Designing a nanobody against a helical face of FlgN

An arginine sits on one helix of the flagellar protein FlgN from Phycisphaerales, a positive charge with acidic neighbours on one side and a greasy methionine and alanine on the other. This mixed surface is the target for a nanobody. All structures and binding outcomes here are computed estimates, and none has been measured.

Target: MSAVTQQHTQRLEDILRGLMAEHETLIELTSKHREALRASDATEMSRIAARRSAVNARIVELDRQRAELVSELAQALDMQGAGMTVRALIAAIGGQPAKQLSSLAEKLRQLIEKARIEQAALRDATAAVAGHLGGVLTQVVRTCSVGQTYNARGKMAPGTAMPAAMDLRH

Starting nanobody: QVQLAESGGGLVQPGGSLRLSCSASGGTYGIKTLGWYRQAPGKQRELVASIKVFDGDKTNYADSVKGRFTISRDNVEKRVYLEMNNLKPEDTAVYYCNAKTNSGSYWGQGTQVTVSS

Predicted structure:
Amino acid sequence: MSAVTQQHTQRLEDILRGLMAEHETLIELTSKHREALRASDATEMSRIAARRSAVNARIVELDRQRAELVSELAQALDMQGAGMTVRALIAAIGGQPAKQLSSLAEKLRQLIEKARIEQAALRDATAAVAGHLGGVLTQVVRTCSVGQTYNARGKMAPGTAMPAAMDLRH
Amino acid sequence: QVQLAESGGGLVQPGGSLRLSCSASGGTYGIKTLGWYRQAPGKQRELVASIKVFDGDKTNYADSVKGRFTISRDNVEKRVYLEMNNLKPEDTAVYYCNAKTNSGSYWGQGTQVTVSS
């Protein structure tokens, strides 16, 4: 494996570990948001929503860096093209680095799915509260909770989504 | 790139307890291992406890502190802790927070723990 490819592999590992840490934080903050909603603690809900928004912004930036790095690595390995996948790219790296990257990617996929489930639970809880408190509270709670959330397919808000062929979430 | 700051050290009687805290900031992405080391006067720095991040948070302890010390982390607050119970005079040392990444090992400035009757 060339020195350039080795550098890209190490950087990709660091980015994947960063994404895992931010998704772990997002999961924990989303659970705390649900608890604040149950307690009718509007100040705490607002504070947690701001923290969740900051985490989402960092995830967006890390995903952008991941996409750039994957493109650079694909070019270095002569694997550019519409059919190229991150899985194929990792397979082309081979050896222990590929095993490590595959393990991290799978752990990240599990964290993304857990984050999606937790955010769906928060939306369900928010809707239940709105049914009892009327439209004004719904708007306040939605504003606090809908910062940069994953959609049903596990993608960040539009405009920050990576191309599906390069997305490790597949 | 990782910046570490310890707190919670001090003077304590034998049998007492202390809780050390270490805050991590800067480029905290890619941290693989968080740990506490200590260095007594005239001795080499030694591992006290470590925790492997995202590897089931597996912990490791020096034999001399097993059952008395507990390492833990808080990912939301970016902190690592060392709970020290049943302290003994031989635990007297400067305690250092450590973070290991692919790019290197990072250290805090240390916090003094003194166990004295």

Numbering is sequential along each chain, not by an antibody scheme. The nanobody starts out making contact through all three CDR loops and framework residues 73 to 77. Each round mutates the running best, initially this starting design. Mutated residues are always the nanobody's, and the partners they touch are the target's.

Round 1 makes Y29S/G30Y/F54R. In CDR1, Tyr29 rests against Gly18, Glu22 and Leu62 and hydrogen-bonds to Glu22, while Gly30 grazes Asp14 and Arg17. In CDR2, Phe54 covers Met20, Ala21 and Glu24, its backbone hydrogen-bonded to Lys107. The set is predicted to impair binding severely, and no reliable pose emerges. Removing both contacting rings probably sacrifices too much packing.

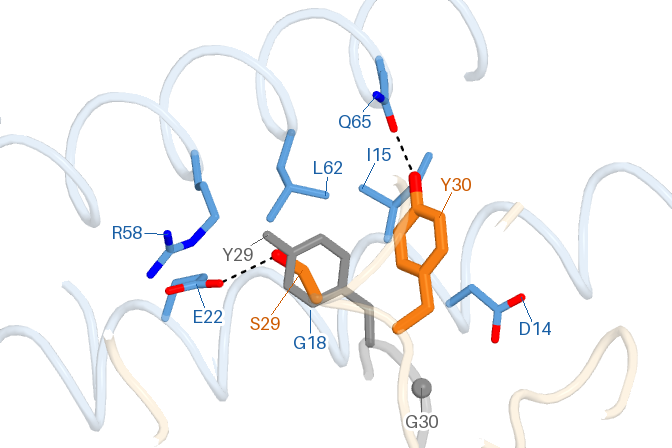
Y29S/G30Y near target Asp14, Glu22 and Leu62, with old side chains gray, new ones orange and target residues blue. Only one of the repeated predictions is pictured each time, with dashes for its possible hydrogen bonds; the discussion ignores those that don't recur across predictions.

Round 2 tries G30H/F54Y/N102L, adding a change in CDR3, where Asn102 hydrogen-bonds to Asp14. It ranks far lower, with no dependable pose. Leucine's side chain cannot make that bond, which may contribute.

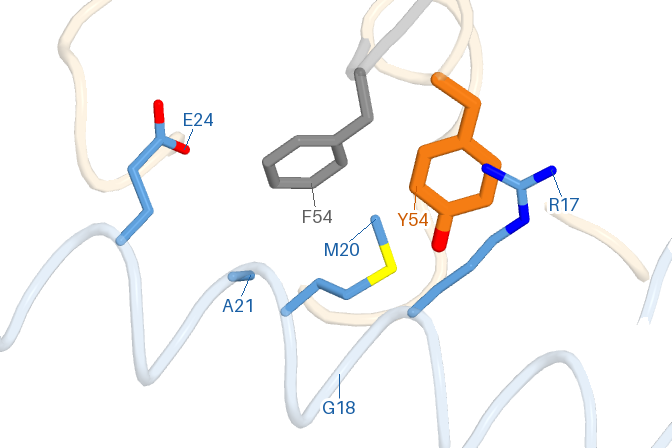
F54Y near target Met20, Ala21 and Glu24, overlaid on the earlier pose.

Round 3 is K32Y/F54H/N102Y. The nanobody's Lys32, in CDR1, lies against Arg17 despite their shared charge. The variant underperforms badly in silico and has no settled placement. Any relief from repulsion may be outweighed by a more polar ring over Met20 or a disturbed Asp14 bond.

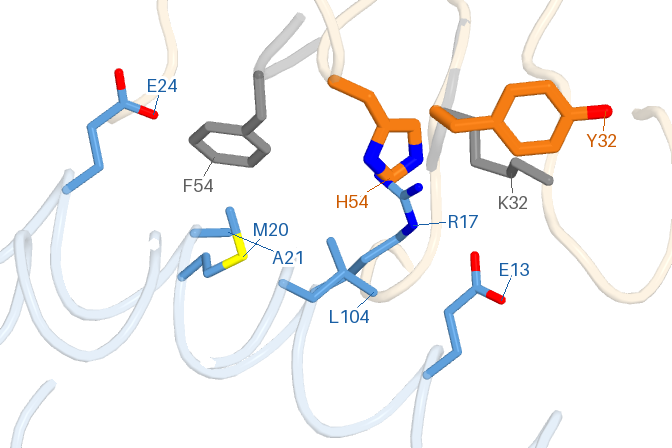
F54H/K32Y near target Arg17 and Met20, overlaid on the earlier pose.

Round 4, Y29F/K32E/F54W, removes the hydroxyl facing Glu22, reverses the charge beside Arg17 and enlarges the ring on Met20. This is predicted to be very damaging. The pose is uncertain, but glutamate could be repelled by nearby Glu13 and Asp14.

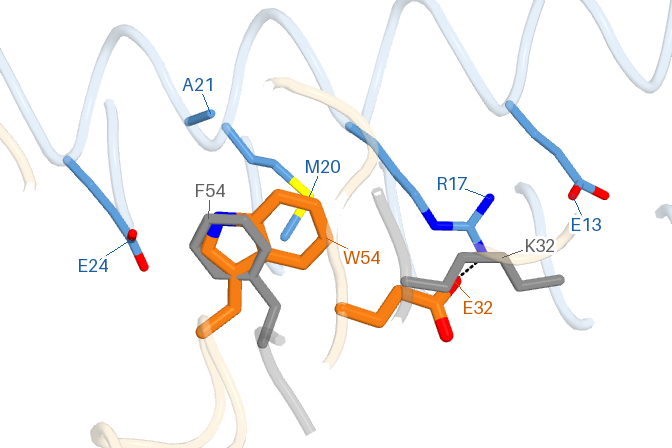
F54W/K32E near target Glu13, Arg17 and Met20.

Round 5, Y29H/G30N/N102R, alters the residues facing Glu22 and Asp14 while sparing Phe54. It ranks much lower, again without a trustworthy pose. Keeping that ring is apparently not enough.

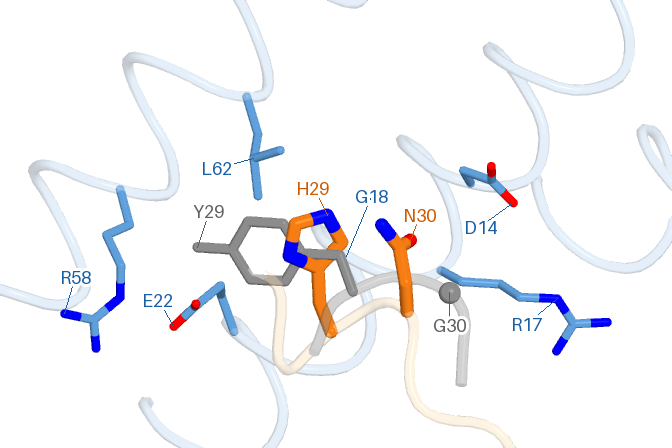
Y29H/G30N near target Asp14 and Glu22.

Round 6 combines F54Y/N102S/G104T, changing the Met20 and Asp14 contacts along with Gly104, which has no steady partner. It underperforms in silico, plainly though less steeply, and its placement is unresolved. Serine may be too short to stand in for asparagine.

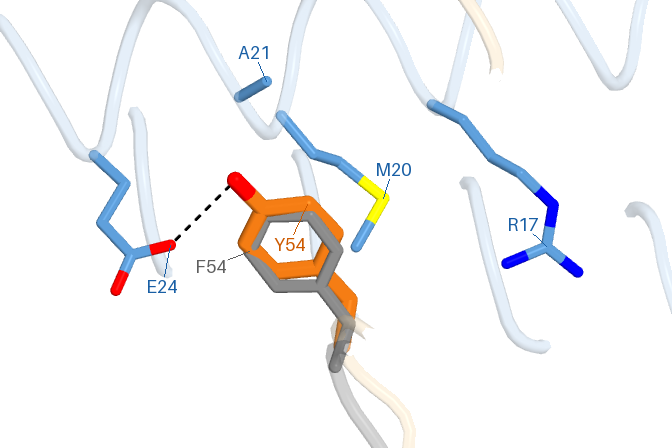
F54Y near target Met20, Ala21 and Glu24.

Round 7, K32Y/V53L/F54H, repeats two mutations from round 3 and lengthens Val53, which brushes Arg17. The design ranks far lower and finds no convincing pose. Asn102 is intact here, so suspicion falls on the shared pair.

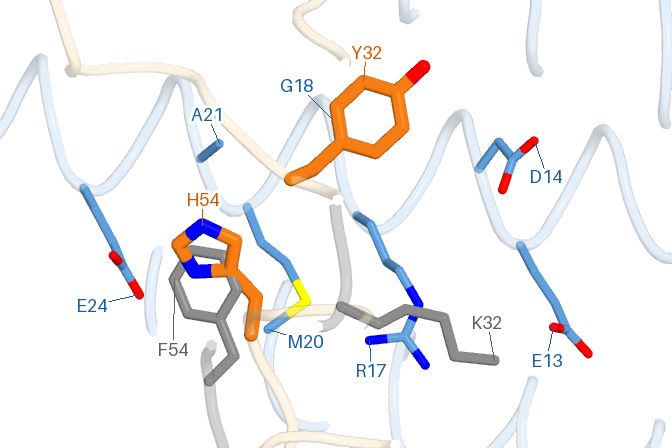
F54H/K32Y near target Arg17, Met20 and Ala21.

Round 8, K32R/F54I/N102R, puts arginines at the Arg17 and Asp14 contacts and a branched chain over Met20. It is predicted to impair binding heavily. No clear pose results, though isoleucine may cover the patch less well than a flat ring.

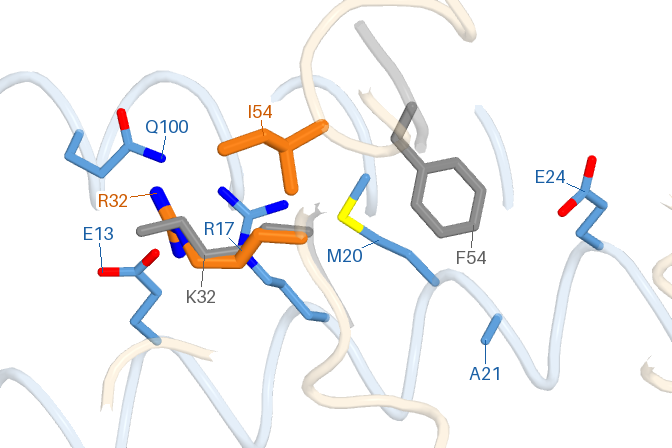
F54I/K32R near target Arg17 and Met20, overlaid on the earlier pose.

Round 9, G30L/V53T/F54L, changes two residues that skim Arg17, plus the ring on Met20. The trio underperforms sharply in silico, with no firm placement. Leucine keeps position 54 greasy, so shape may matter too.

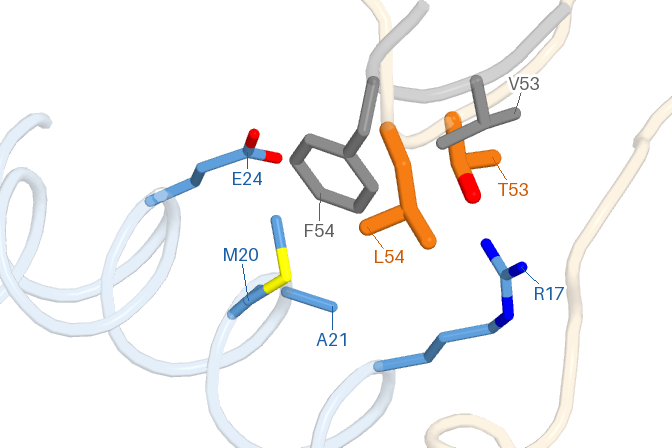
F54L/V53T near target Arg17, Met20 and Ala21.

Round 10 makes K32D/L34V/F54Y, changing the Arg17 and Met20 contacts and Leu34, which makes no lasting contact. It is predicted to be highly damaging and yields no reliable pose. As in round 4, an acid at 32 may suit Arg17 but not its acidic neighbours.

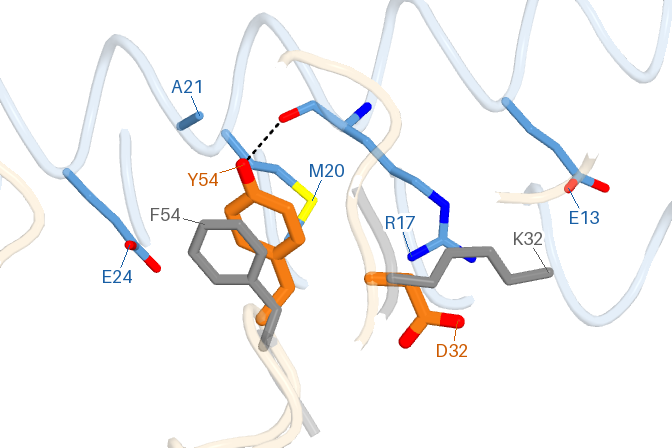
F54Y/K32D near target Glu13, Arg17 and Met20.

Round 11, Y29R/G30S/N102Q, revisits the contacts with Glu22 and Asp14. It ranks far lower, its pose undetermined. Arginine could pair with Glu22 in principle, but may not replace tyrosine's packing.

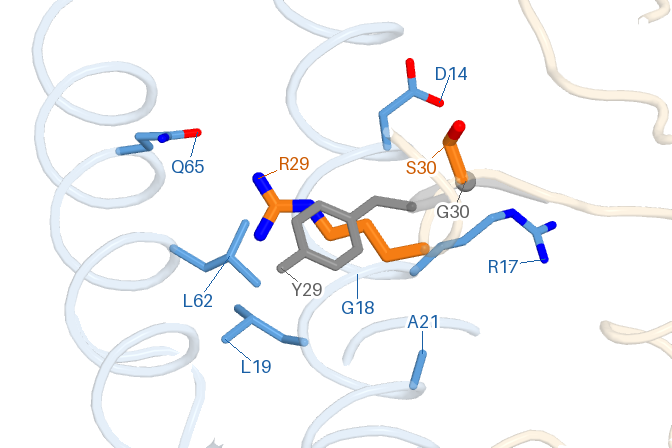
Y29R/G30S near target Asp14, Gly18 and Leu62, overlaid on the earlier pose.

Round 12, K32R/F54Y/N102S, makes conservative swaps at the Arg17, Met20 and Asp14 contacts. The variant underperforms greatly in silico, and no pose holds up to explain why. The starting design remains the running best.

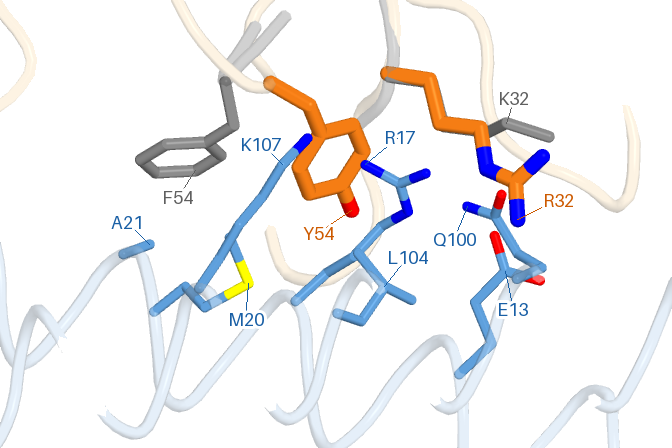
F54Y/K32R near target Arg17 and Met20, overlaid on the earlier pose.

Round 13 makes G30T/F54Y/G56S. Gly30 only skims Asp14 and Arg17, Phe54 covers the Met20 patch, and Gly56 has no regular partner. The set is predicted to improve binding and becomes the running best. Thr30 rests on Asp14, and Ser56 grazes Lys107. Tyr54 keeps the old contacts and adds hydrogen bonds to Glu24 and the Ala21 backbone. The nanobody's Lys32 gains a salt bridge with Glu13, while Tyr29 leaves Leu62. Tyrosine plausibly suits a greasy patch with a polar rim, and replacing glycines may steady the loops. Yet F54Y also appears in four lower-ranked variants, so it cannot take the credit alone.

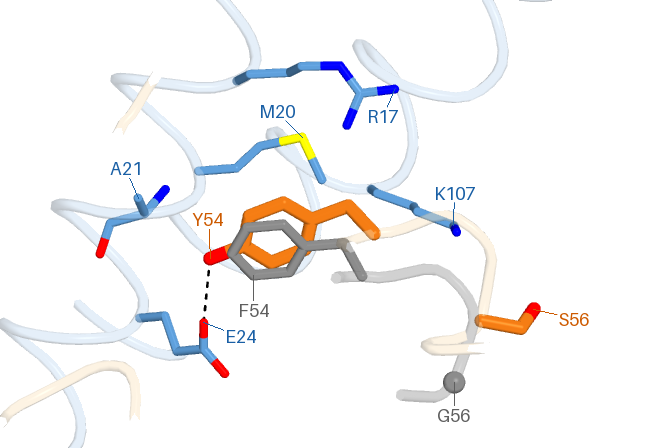
F54Y/G56S near target Ala21, Glu24 and Lys107.

Round 14 adds K32Q/V53T/K58D. The nanobody's Lys32 now bridges to Glu13 while lying against Arg17, Val53 hydrogen-bonds to Arg17 through its backbone, and Lys58 has no steady contact. The result ranks far higher, and all three mutations are carried forward. Gln32 hydrogen-bonds to Asp14, Thr53 lightly touches Ala21 and Glu24, and Asp58 still has no partner.

Other contacts shift too. Tyr29 leaves Gly18 and bonds to the target's Arg58. Tyr54 gains packing on Arg17 but loses its bonds to Ala21 and Glu24, and the nanobody's Asp55 comes near the like-charged Glu24. Neutral glutamine may help by engaging Asp14 without repelling either charge nearby. No mutation is isolated, however, and the contacts do not explain any effect of K58D.

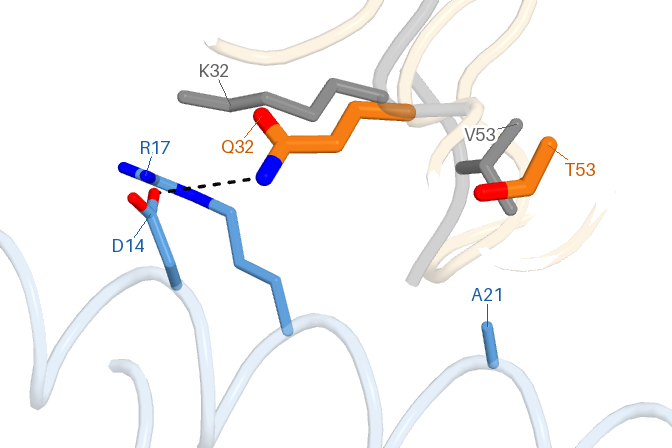
K32Q/V53T near target Asp14, Arg17 and Ala21, with the old binder overlaid on the new pose.

Round 15 tries T53L/Y54F/D55Y. Thr53 brushes Ala21 and Glu24, Tyr54 covers Arg17, Met20 and Ala21, and Asp55 forms a salt bridge with Lys107 despite nearby Glu24. The combination is predicted to be severely damaging, leaving no credible pose. Losing the salt bridge while adding bulk to the loop is a plausible cause.

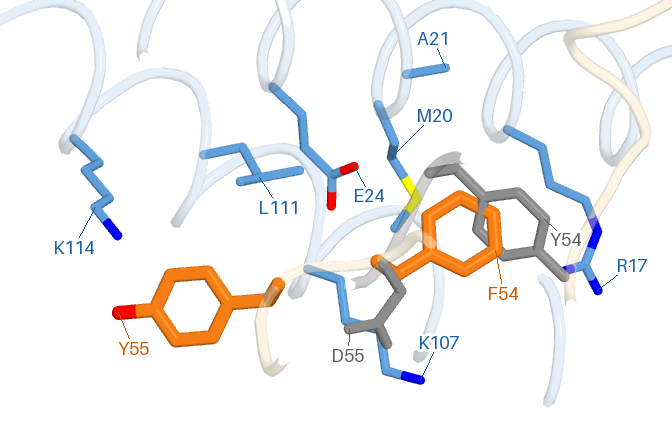
Y54F/D55Y near target Met20, Glu24 and Lys107.

The overall best is the round 14 design, carrying G30T/K32Q/V53T/F54Y/G56S/K58D. It ranks far above the start, with a confidently predicted interface.

Final nanobody: QVQLAESGGGLVQPGGSLRLSCSASGGTYTIQTLGWYRQAPGKQRELVASIKTYDSDDTNYADSVKGRFTISRDNVEKRVYLEMNNLKPEDTAVYYCNAKTNSGSYWGQGTQVTVSS

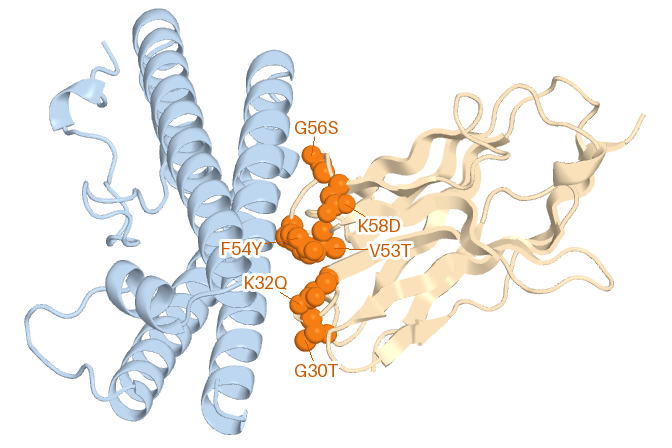
The final complex, with the target pale blue, the nanobody pale orange and changed side chains as orange spheres.

The predictions favor an aromatic ring at nanobody position 54, tyrosine in the best design, over the target's Arg17, Met20 and Ala21. They favor neutral hydrogen-bonding side chains, Gln32 and Asn102, facing Asp14, along with Tyr29 against the target's Arg58 and Asp55 paired with Lys107. Small polar residues at 30, 53 and 56 accompany the gains.

The framework, never mutated here, carries much of the modelled interface. Its Arg73 pairs with the target's Glu24 and Glu28, Asp74 with the target's Lys32, and Glu77 with Arg51. Asn75 hydrogen-bonds to Ala21, Thr25 and Glu28, and Val76 supplies a greasy contact with Leu29 and its neighbours.

The predictions disfavor replacing Tyr29, Asp55 or Asn102, putting an acid, arginine or tyrosine at 32, and using anything but phenylalanine or tyrosine at 54. Because mutations always come in groups, these cautions rest on patterns and do not prove the effect of any single residue.